Mutating an antibody Fv against flagellar FliJ

The target was the flagellar protein FliJ from an unclassified Limnobacter.

Target sequence (residues cited without a prefix): MNTFIKDIQQIMAIRKLRVDSSRRKQKLKALEQDQAARTIESAQAHFEQTEQRLIQIELETLQRLTNGNFVKVDQLVSFTKLQQQGIKKIKNIQQSIDQSHQQYESAQLAYQESCLKVNQAEKKLLGIEEVLLQKLWK

Starting Fv (heavy chain H: and light chain L:, each numbered sequentially): VH: EVQLQQSGAELVRPGASVKLSCTASGFTITKDYIHWVKQRPEQGLEWIGRIHPSTGYTRYAPKFQDKATITADTSSNTAYLQLSSLTSEDTAVYYCTRGGNYNIKTLAYWGQGTTLTVSS VL: DIQMTQTTSSLSASLGDRVTISCRASQDIRGGLNWYQQKPDGTVKLLIYYAFNLQSGVPSRFSGSGSGTDYSLTISNLEQEDIATYFCQQSISTLLTFGGGTKLEIK

A model of the two together, with the target as the first chain:
Amino acid sequence: MNTFIKDIQQIMAIRKLRVDSSRRKQKLKALEQDQAARTIESAQAHFEQTEQRLIQIELETLQRLTNGNFVKVDQLVSFTKLQQQGIKKIKNIQQSIDQSHQQYESAQLAYQESCLKVNQAEKKLLGIEEVLLQKLWK
Amino acid sequence: EVQLQQSGAELVRPGASVKLSCTASGFTITKDYIHWVKQRPEQGLEWIGRIHPSTGYTRYAPKFQDKATITADTSSNTAYLQLSSLTSEDTAVYYCTRGGNYNIKTLAYWGQGTTLTVSS
Amino acid sequence: DIQMTQTTSSLSASLGDRVTISCRASQDIRGGLNWYQQKPDGTVKLLIYYAFNLQSGVPSRFSGSGSGTDYSLTISNLEQEDIATYFCQQSISTLLTFGGGTKLEIK
């Protein structure tokens, strides 16, 4: 009886450590999820700032070109290259936005999996605690 | 009280387009994804897609990629589902739903549904 | 795509019965399964999320179980208000998918 109770107490101590470890991992996953959400916001802000800056540069360049009476072909080619560079930059930022949303979805999944592991560890601890309480009552 | 209020029933002709609305009260839609779900009579639930309202980012089921357009207006706290080139297969009840705070794929809150009938 | 299968489309039971509704996924979904109740008037609400967790305001007679590909919703002590269709949904994939539903009727 005393040896059996000591064995149960050792199992319970191990299971308490496993619950604590799984809770620490869950907290880490929650922080990673929060960071991923902030990354979405910063990627969106970067896109909006870049888009407005490119629009302003394009308008200023067009105003300089049309301030004279004639616009030369080489000036039109340079303006077209400016527009193409802007389009490429916006596409690269849009890919970054897509990646930030995918990272957020992955972080949410990892958090939910960590919650399940905490629940499993807690159930195992409760089970062995009930066995101990039954033996101590006797 | 958290609610999603959907627009009223629609009767439309084949080939037309329709725009259904879903207005949130008791929460701000900018903080969570809003989803749309289709249910045809005597059939199960089909997920159409979702929107992240503050950024406008959307994801669609492949079946609906060319049928549905999901948008949001954060100033009116409203999400929209636009359906194009309507056919009898689009006759259904349409639900808007909100994901949970830490689980965007768990549909925690549901609107009352909007019945769309496509009939000649 | 992860297909969700509810092999029982209709189920009859008596008040006070214990009812179990099954759902199977085409692949391991690691507990990412939700249960929904659709009342006859069309009202839908979340019952269980992530296989085991009772949504706020849902009676404790509802419970979830399962793992891997096989999951169940159990209603203990069936009540009249439990007349509804019950849907499972996986939350693992980018694309959400639902089971075909199980309609519960009371004798």

All structures and binding outcomes described here were computed, and none was measured.

Trial 1. The mutation L:F52L, in CDR-L2, was predicted to weaken binding relative to the starting design. L:Phe52 had rested against Leu116 on a target helix, a simple hydrophobic pairing. Leucine is also nonpolar, but it is smaller and lacks the flat face of the ring. The variant could not be placed reliably on the target, so there were no new contacts to explain the loss. The starting design remained the incumbent.

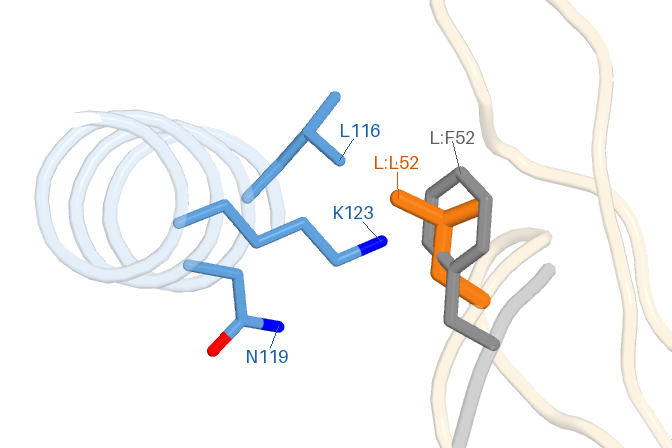
L:F52L is shown with the old side chain in gray, the new one in orange, and target residues Leu116, Asn119 and Lys123 in blue. In every panel, a dashed line is a polar contact in that particular model; some don't hold up in repeat predictions, and the text doesn't count them.

Trial 2. Together, H:T55N in CDR-H2 and L:R30I in CDR-L1 were predicted to be deleterious. In the incumbent, H:Thr55 lay against the target's Gln44, and L:Arg30 formed a salt bridge with Glu113. Isoleucine has no charge to offer a glutamate, which made loss of that bridge a plausible cause. However, the variant's binding geometry was uncertain and neither mutation was tested alone. Both were dropped.

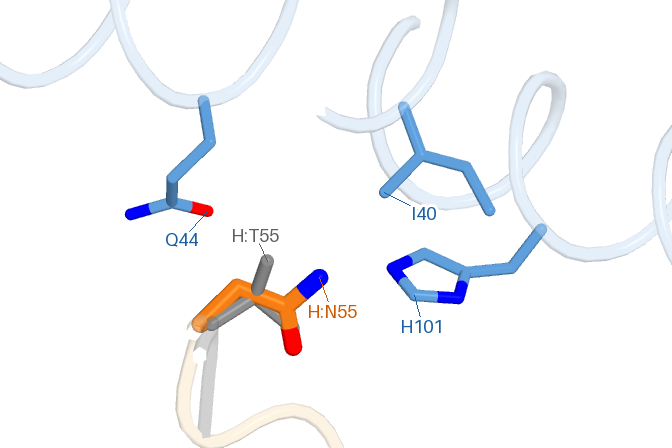
H:T55N is overlaid on the incumbent's pose, with target residues Ile40, Gln44 and His101.

Trial 3. H:I104V, in CDR-H3, was predicted to be neutral. H:Ile104 had touched the target's Glu105 and Gln108 and made a backbone hydrogen bond to Gln108. Valine, one carbon shorter, kept the interactions with Gln108 but no longer reached Glu105. Nearby, H:Tyr33 gave up its packing against Tyr104 for a hydrogen bond and packing with Glu105, and H:Tyr102 lost contact with Gln33. The gains and losses appeared to cancel, and the incumbent was retained.

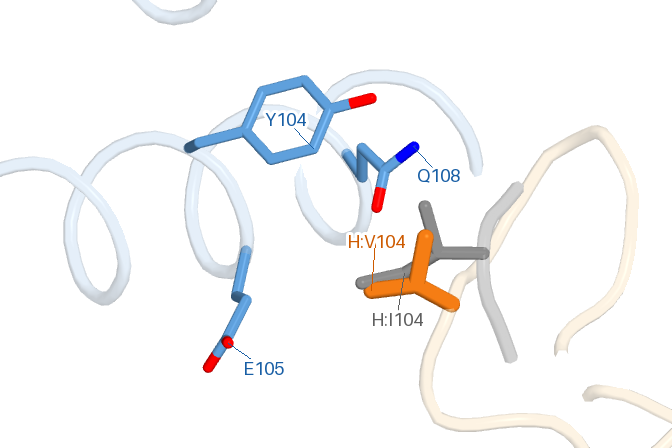
H:I104V is shown beside target residues Tyr104, Glu105 and Gln108.

Trial 4. With L:F52I, predicted affinity was about the same as the incumbent's. Isoleucine preserved the contact with the target's Leu116 and added one with Asn119, so an aromatic ring did not seem necessary here. Since leucine, its isomer, had fared worse in trial 1, side-chain shape may have mattered more than size or hydrophobicity. The mutation was not carried forward.

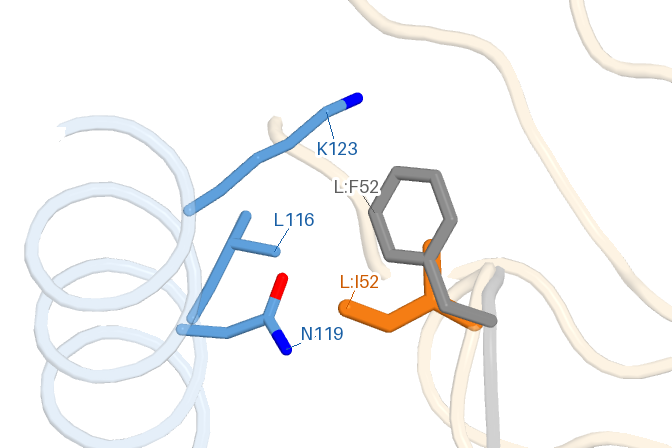
L:F52I is shown with Leu116, Asn119 and Lys123 of the target.

Trial 5. L:Y50V, also in CDR-L2, was predicted to be harmless, though it brought no gain. The much smaller valine still met Gln112 and Leu116, the target residues that the tyrosine had covered. Elsewhere, H:Thr55 picked up a hydrogen bond and packing with His101, and H:Asn103 a hydrogen bond to Gln112. A compact nonpolar group may have been enough at this position, or the added contacts may have made up for the missing ring. The incumbent kept its tyrosine.

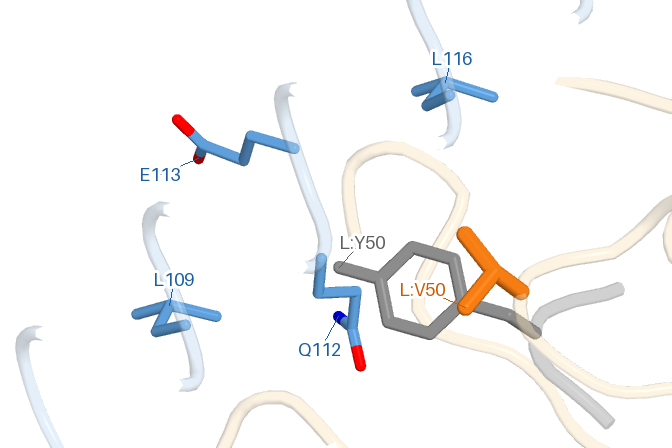
L:Y50V is shown among target residues Leu109, Gln112, Glu113 and Leu116.

Trial 6. The CDR-H2 mutation H:Y57L was predicted to destabilize the complex. H:Tyr57 had lain across the target's Asp98 and His101. A flat ring with a polar hydroxyl suits a histidine and an aspartate, and leucine offers neither feature. That explanation remained an inference, because the variant gave no dependable bound structure. The mutation was rejected.

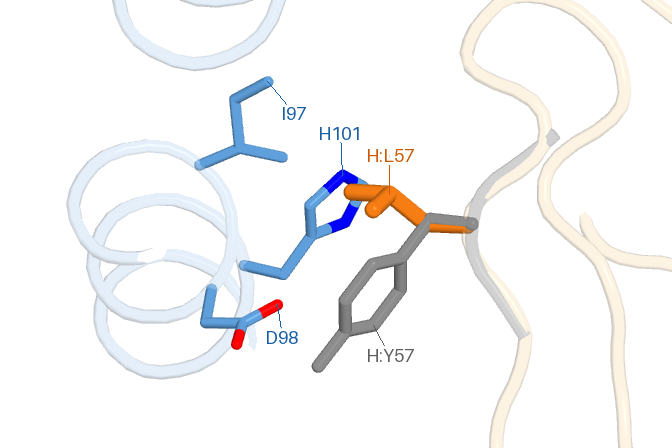
H:Y57L is superimposed on the incumbent's pose, near target residues Ile97, Asp98 and His101.

Trial 7. When H:T55G, H:Y57F and L:Y50M were combined, predicted affinity was lower. The original residues all touched the target: H:Thr55 at Gln44, H:Tyr57 at Asp98 and His101, and L:Tyr50 at Gln112 and Leu116. Glycine removed a side chain and could have loosened CDR-H2, phenylalanine removed a hydroxyl, and methionine replaced a rigid ring with a flexible chain. With the variant's placement unresolved and the changes made together, no single one could be blamed. The incumbent stood.

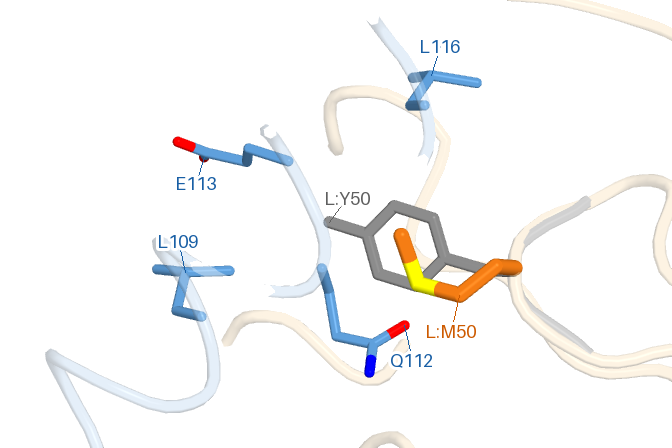
L:Y50M is laid onto the incumbent's pose, with target residues Leu109, Gln112, Glu113 and Leu116.

Trial 8. H:I104P was predicted to be harmful. Both isoleucine and valine at this position had made a backbone hydrogen bond to the target's Gln108. Proline has no amide hydrogen and restricts the backbone, so it may have broken that bond or bent CDR-H3 away from the helix. No trustworthy pose was available to check either idea, and the mutation was discarded.

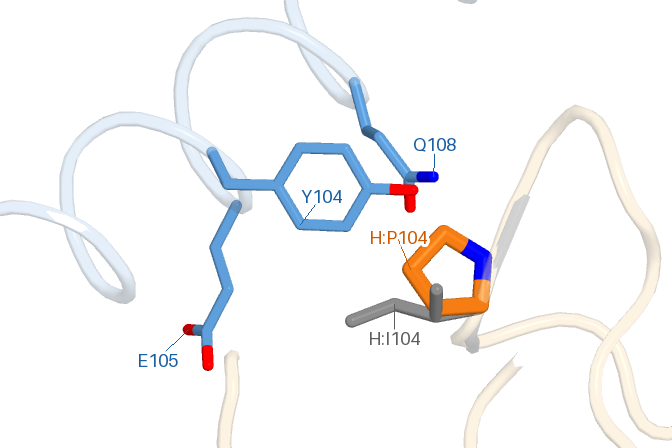
H:I104P is overlaid on the incumbent's pose, beside target residues Tyr104, Glu105 and Gln108.

Trial 9. The set H:I104V, L:G31V and L:Y50L was predicted to weaken binding. H:I104V alone had been neutral, which cast suspicion on the light-chain mutations or on the combination. L:Gly31 in CDR-L1 had no persistent target contact, but glycine allows backbone turns that valine resists. Leucine might also have fitted Gln112 and Leu116 less well than L:Tyr50 or the valine of trial 5. The variant did not settle into a clear binding mode, leaving the cause open, and none of the mutations was kept.

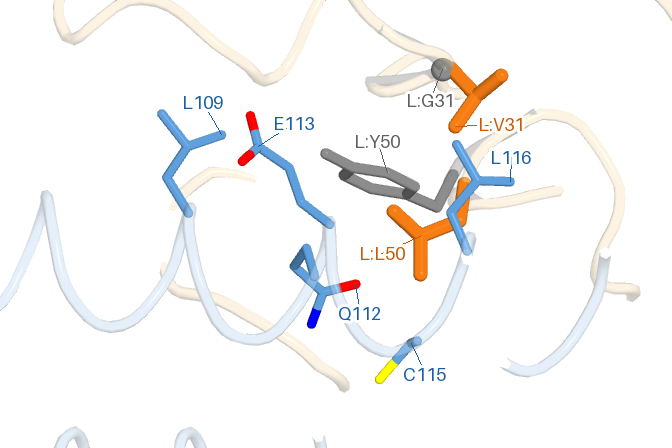
L:Y50L and L:G31V are superimposed on the incumbent's pose, with target residues Leu109, Gln112, Glu113, Cys115 and Leu116.

Trial 10. H:I104D was predicted to strengthen binding. Aspartate kept the backbone hydrogen bond and packing with Gln108 and touched the target's Tyr104. It also put a negative charge close to Glu105, which is normally unfavorable, so the local chemistry did not readily explain the gain. The Fv shifted on the target, however: H:Lys31 reached Glu41, and H:Thr55 met Ile97 and hydrogen-bonded to His101, while L:Tyr50 lost Leu116. The benefit may have come from this repositioning. The variant became the incumbent.

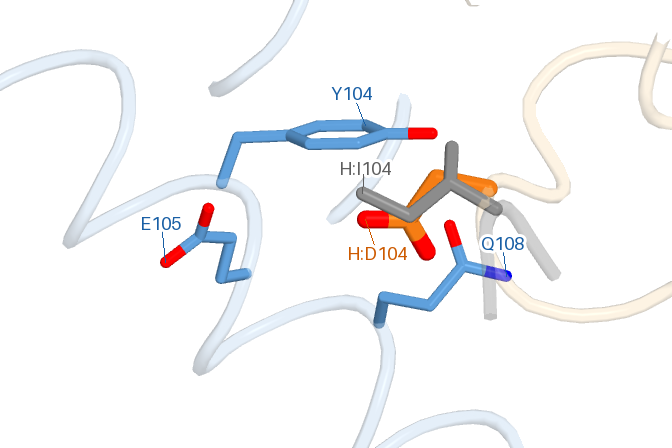
H:I104D is shown with Tyr104, Glu105 and Gln108 of the target.

Trial 11. On the new incumbent, L:T94L in CDR-L3 was predicted to be beneficial. Threonine and leucine both sat against the target's Glu105, so no new partner accounted for the difference. The larger, nonpolar leucine may have covered the methylene groups of the glutamate more fully, since even a charged side chain offers some hydrophobic surface. L:Leu94 was carried forward along with H:Asp104.

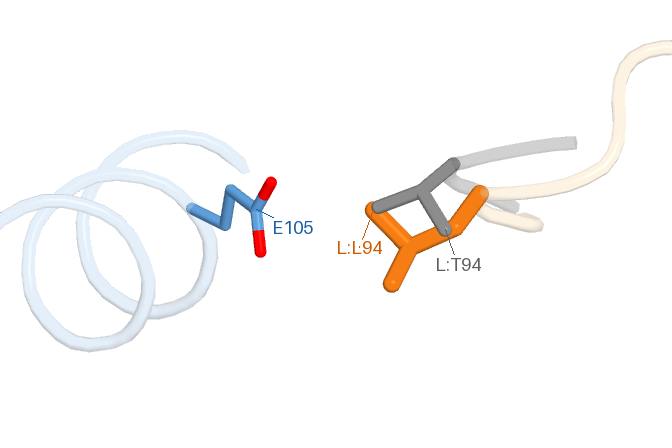
L:T94L is shown next to the target's Glu105.

Trial 12. The adjacent CDR-H3 mutations H:D104V and H:K105L were predicted to stabilize the complex. Valine kept the backbone hydrogen bond to Gln108, packed against that residue, and removed the negative charge beside Glu105. H:Lys105 had only grazed Glu105 and Gln108, and the leucine replacing it made similarly faint contact with Leu109. H:Tyr33 gained a hydrogen bond to Glu105, while the target's Asn119 gained a backbone hydrogen bond with L:Tyr50 and a hydrogen bond with L:Asn53. Relief of charge repulsion and the new polar contacts were plausible causes. Valine had been no better than isoleucine in trial 3, though, so the neighboring leucine or the altered background could also have mattered. Both mutations entered the incumbent.

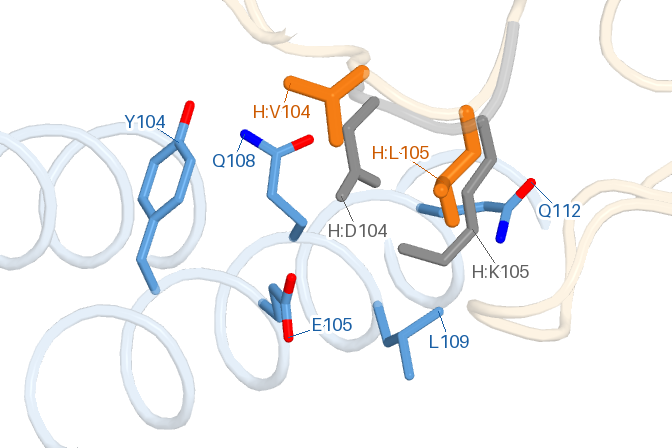
H:D104V and H:K105L are shown with target residues Tyr104, Glu105, Gln108, Leu109 and Gln112.

Trial 13. With H:K31S, H:Y57D and H:L105I, predicted affinity was far lower. In the incumbent, H:Lys31 of CDR-H1 formed a salt bridge with Glu41, H:Tyr57 covered Asp98 and His101, and H:Leu105 just brushed Leu109. Serine could not keep the salt bridge, and aspartate replaced the aromatic ring with a charge likely to repel the target's Asp98. These looked more damaging than the exchange of leucine for isoleucine, but the effects were not separated and the variant could not be positioned with confidence. The incumbent was unchanged.

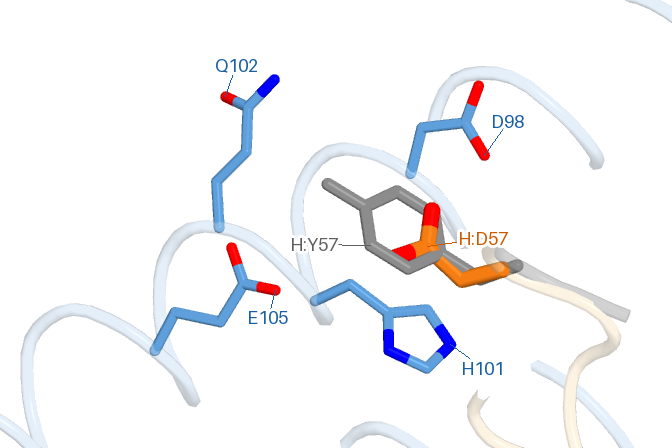
H:Y57D is laid onto the incumbent's pose, near target residues Asp98, His101, Gln102 and Glu105.

Trial 14. In combination, H:H52F, L:S91A and L:L94T were predicted to be deleterious. In CDR-H2, phenylalanine kept the contact that H:His52 had made with His101 and also reached the target's Ile40 and Tyr104. In CDR-L3, alanine preserved the backbone hydrogen bond to Gln112 but lost the one from the serine hydroxyl. L:Thr94 still touched Leu109 but no longer Glu105, and L:Asn53 lost its hydrogen bond to Asn119. The light-chain losses may have outweighed the added packing, in line with the preference for L:Leu94 in trial 11, although the phenylalanine could itself have been unfavorable. The set was rejected.

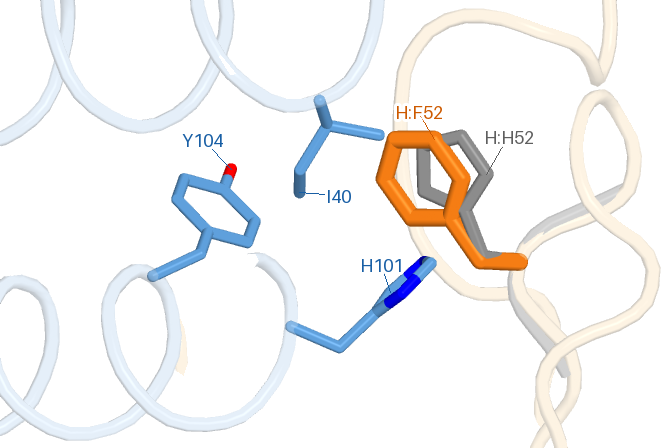
H:H52F is shown among target residues Ile40, His101 and Tyr104.

Trial 15. H:S54K, L:G32A and L:F52N together were predicted to be helpful. By this stage L:Phe52 no longer rested on Leu116 and only skimmed Asn119 and Lys123. Asparagine suited these polar surroundings and hydrogen-bonded to the target's Asn119. H:Lys54 in CDR-H2 remained in marginal contact with Gln44, as did L:Ala32 in CDR-L1 with Gln112 and Leu116. Elsewhere, H:Asp32 gained a hydrogen bond and packing with the target's Tyr104. The new hydrogen bonds offered a likely explanation, but no mutation could be credited alone. All three were kept.

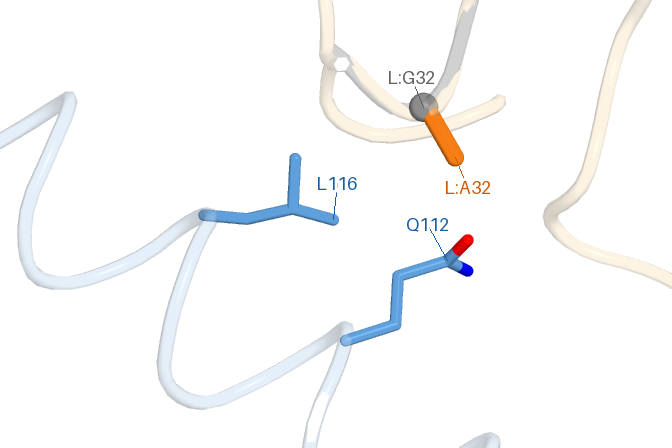
L:G32A is shown beside target residues Gln112 and Leu116.

The design from trial 15 was the best overall, with a predicted affinity far higher than that of the starting design and a confidently modelled interface. It differed from the start by H:S54K, H:I104V, H:K105L, L:G32A, L:F52N and L:T94L.

Final sequence: VH: EVQLQQSGAELVRPGASVKLSCTASGFTITKDYIHWVKQRPEQGLEWIGRIHPKTGYTRYAPKFQDKATITADTSSNTAYLQLSSLTSEDTAVYYCTRGGNYNVLTLAYWGQGTTLTVSS VL: DIQMTQTTSSLSASLGDRVTISCRASQDIRGALNWYQQKPDGTVKLLIYYANNLQSGVPSRFSGSGSGTDYSLTISNLEQEDIATYFCQQSISLLLTFGGGTKLEIK

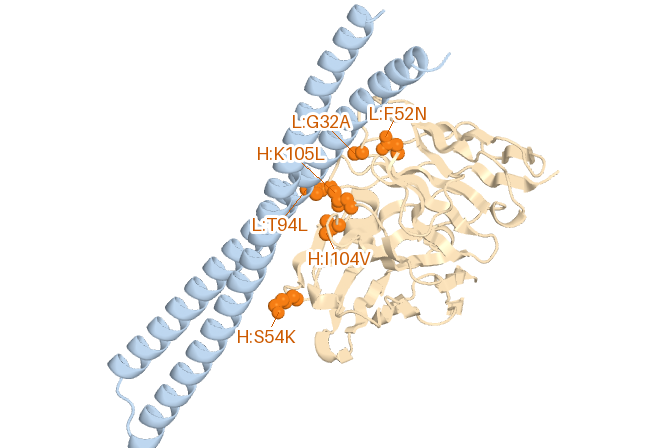
The whole final complex is shown with the target in pale blue, the binder in pale orange, and the side chains that differ from the start as orange spheres.

The predictions favored a binder that followed the target's helical face from Ile97 to Asn119 and gave its many polar side chains suitable partners. At one end, H:His52, H:Thr55 and H:Tyr57 surrounded His101, with tyrosine preferred over leucine against Asp98 and His101. In the middle, H:Asp32 and H:Tyr33 held the target's Tyr104. Glu105 received a positive charge from H:Arg50, a hydrogen bond from H:Tyr33 and nonpolar cover from L:Leu94, the only retained mutation whose predicted benefit was seen in isolation. H:Val104 met Gln108, at a position that also accepted isoleucine and aspartate, and H:Tyr102 lay against Tyr111.

Toward the other end, the favored design paired the hydroxyl of L:Ser91 with Gln112 and the charge of L:Arg30 with Glu113. L:Tyr50 covered Gln112, Cys115 and Leu116, although valine had been tolerated there in the starting design. The amides of L:Asn52 and L:Asn53 hydrogen-bonded to Asn119.

The predictions disfavored proline in place of H:Ile104 and leucine in place of H:Tyr57 or L:Phe52. On the weaker evidence of combined mutations, they also argued against placing an acid beside Asp98, giving up the salt bridges to Glu41 or Glu113, and removing the hydroxyl that bonded to Gln112.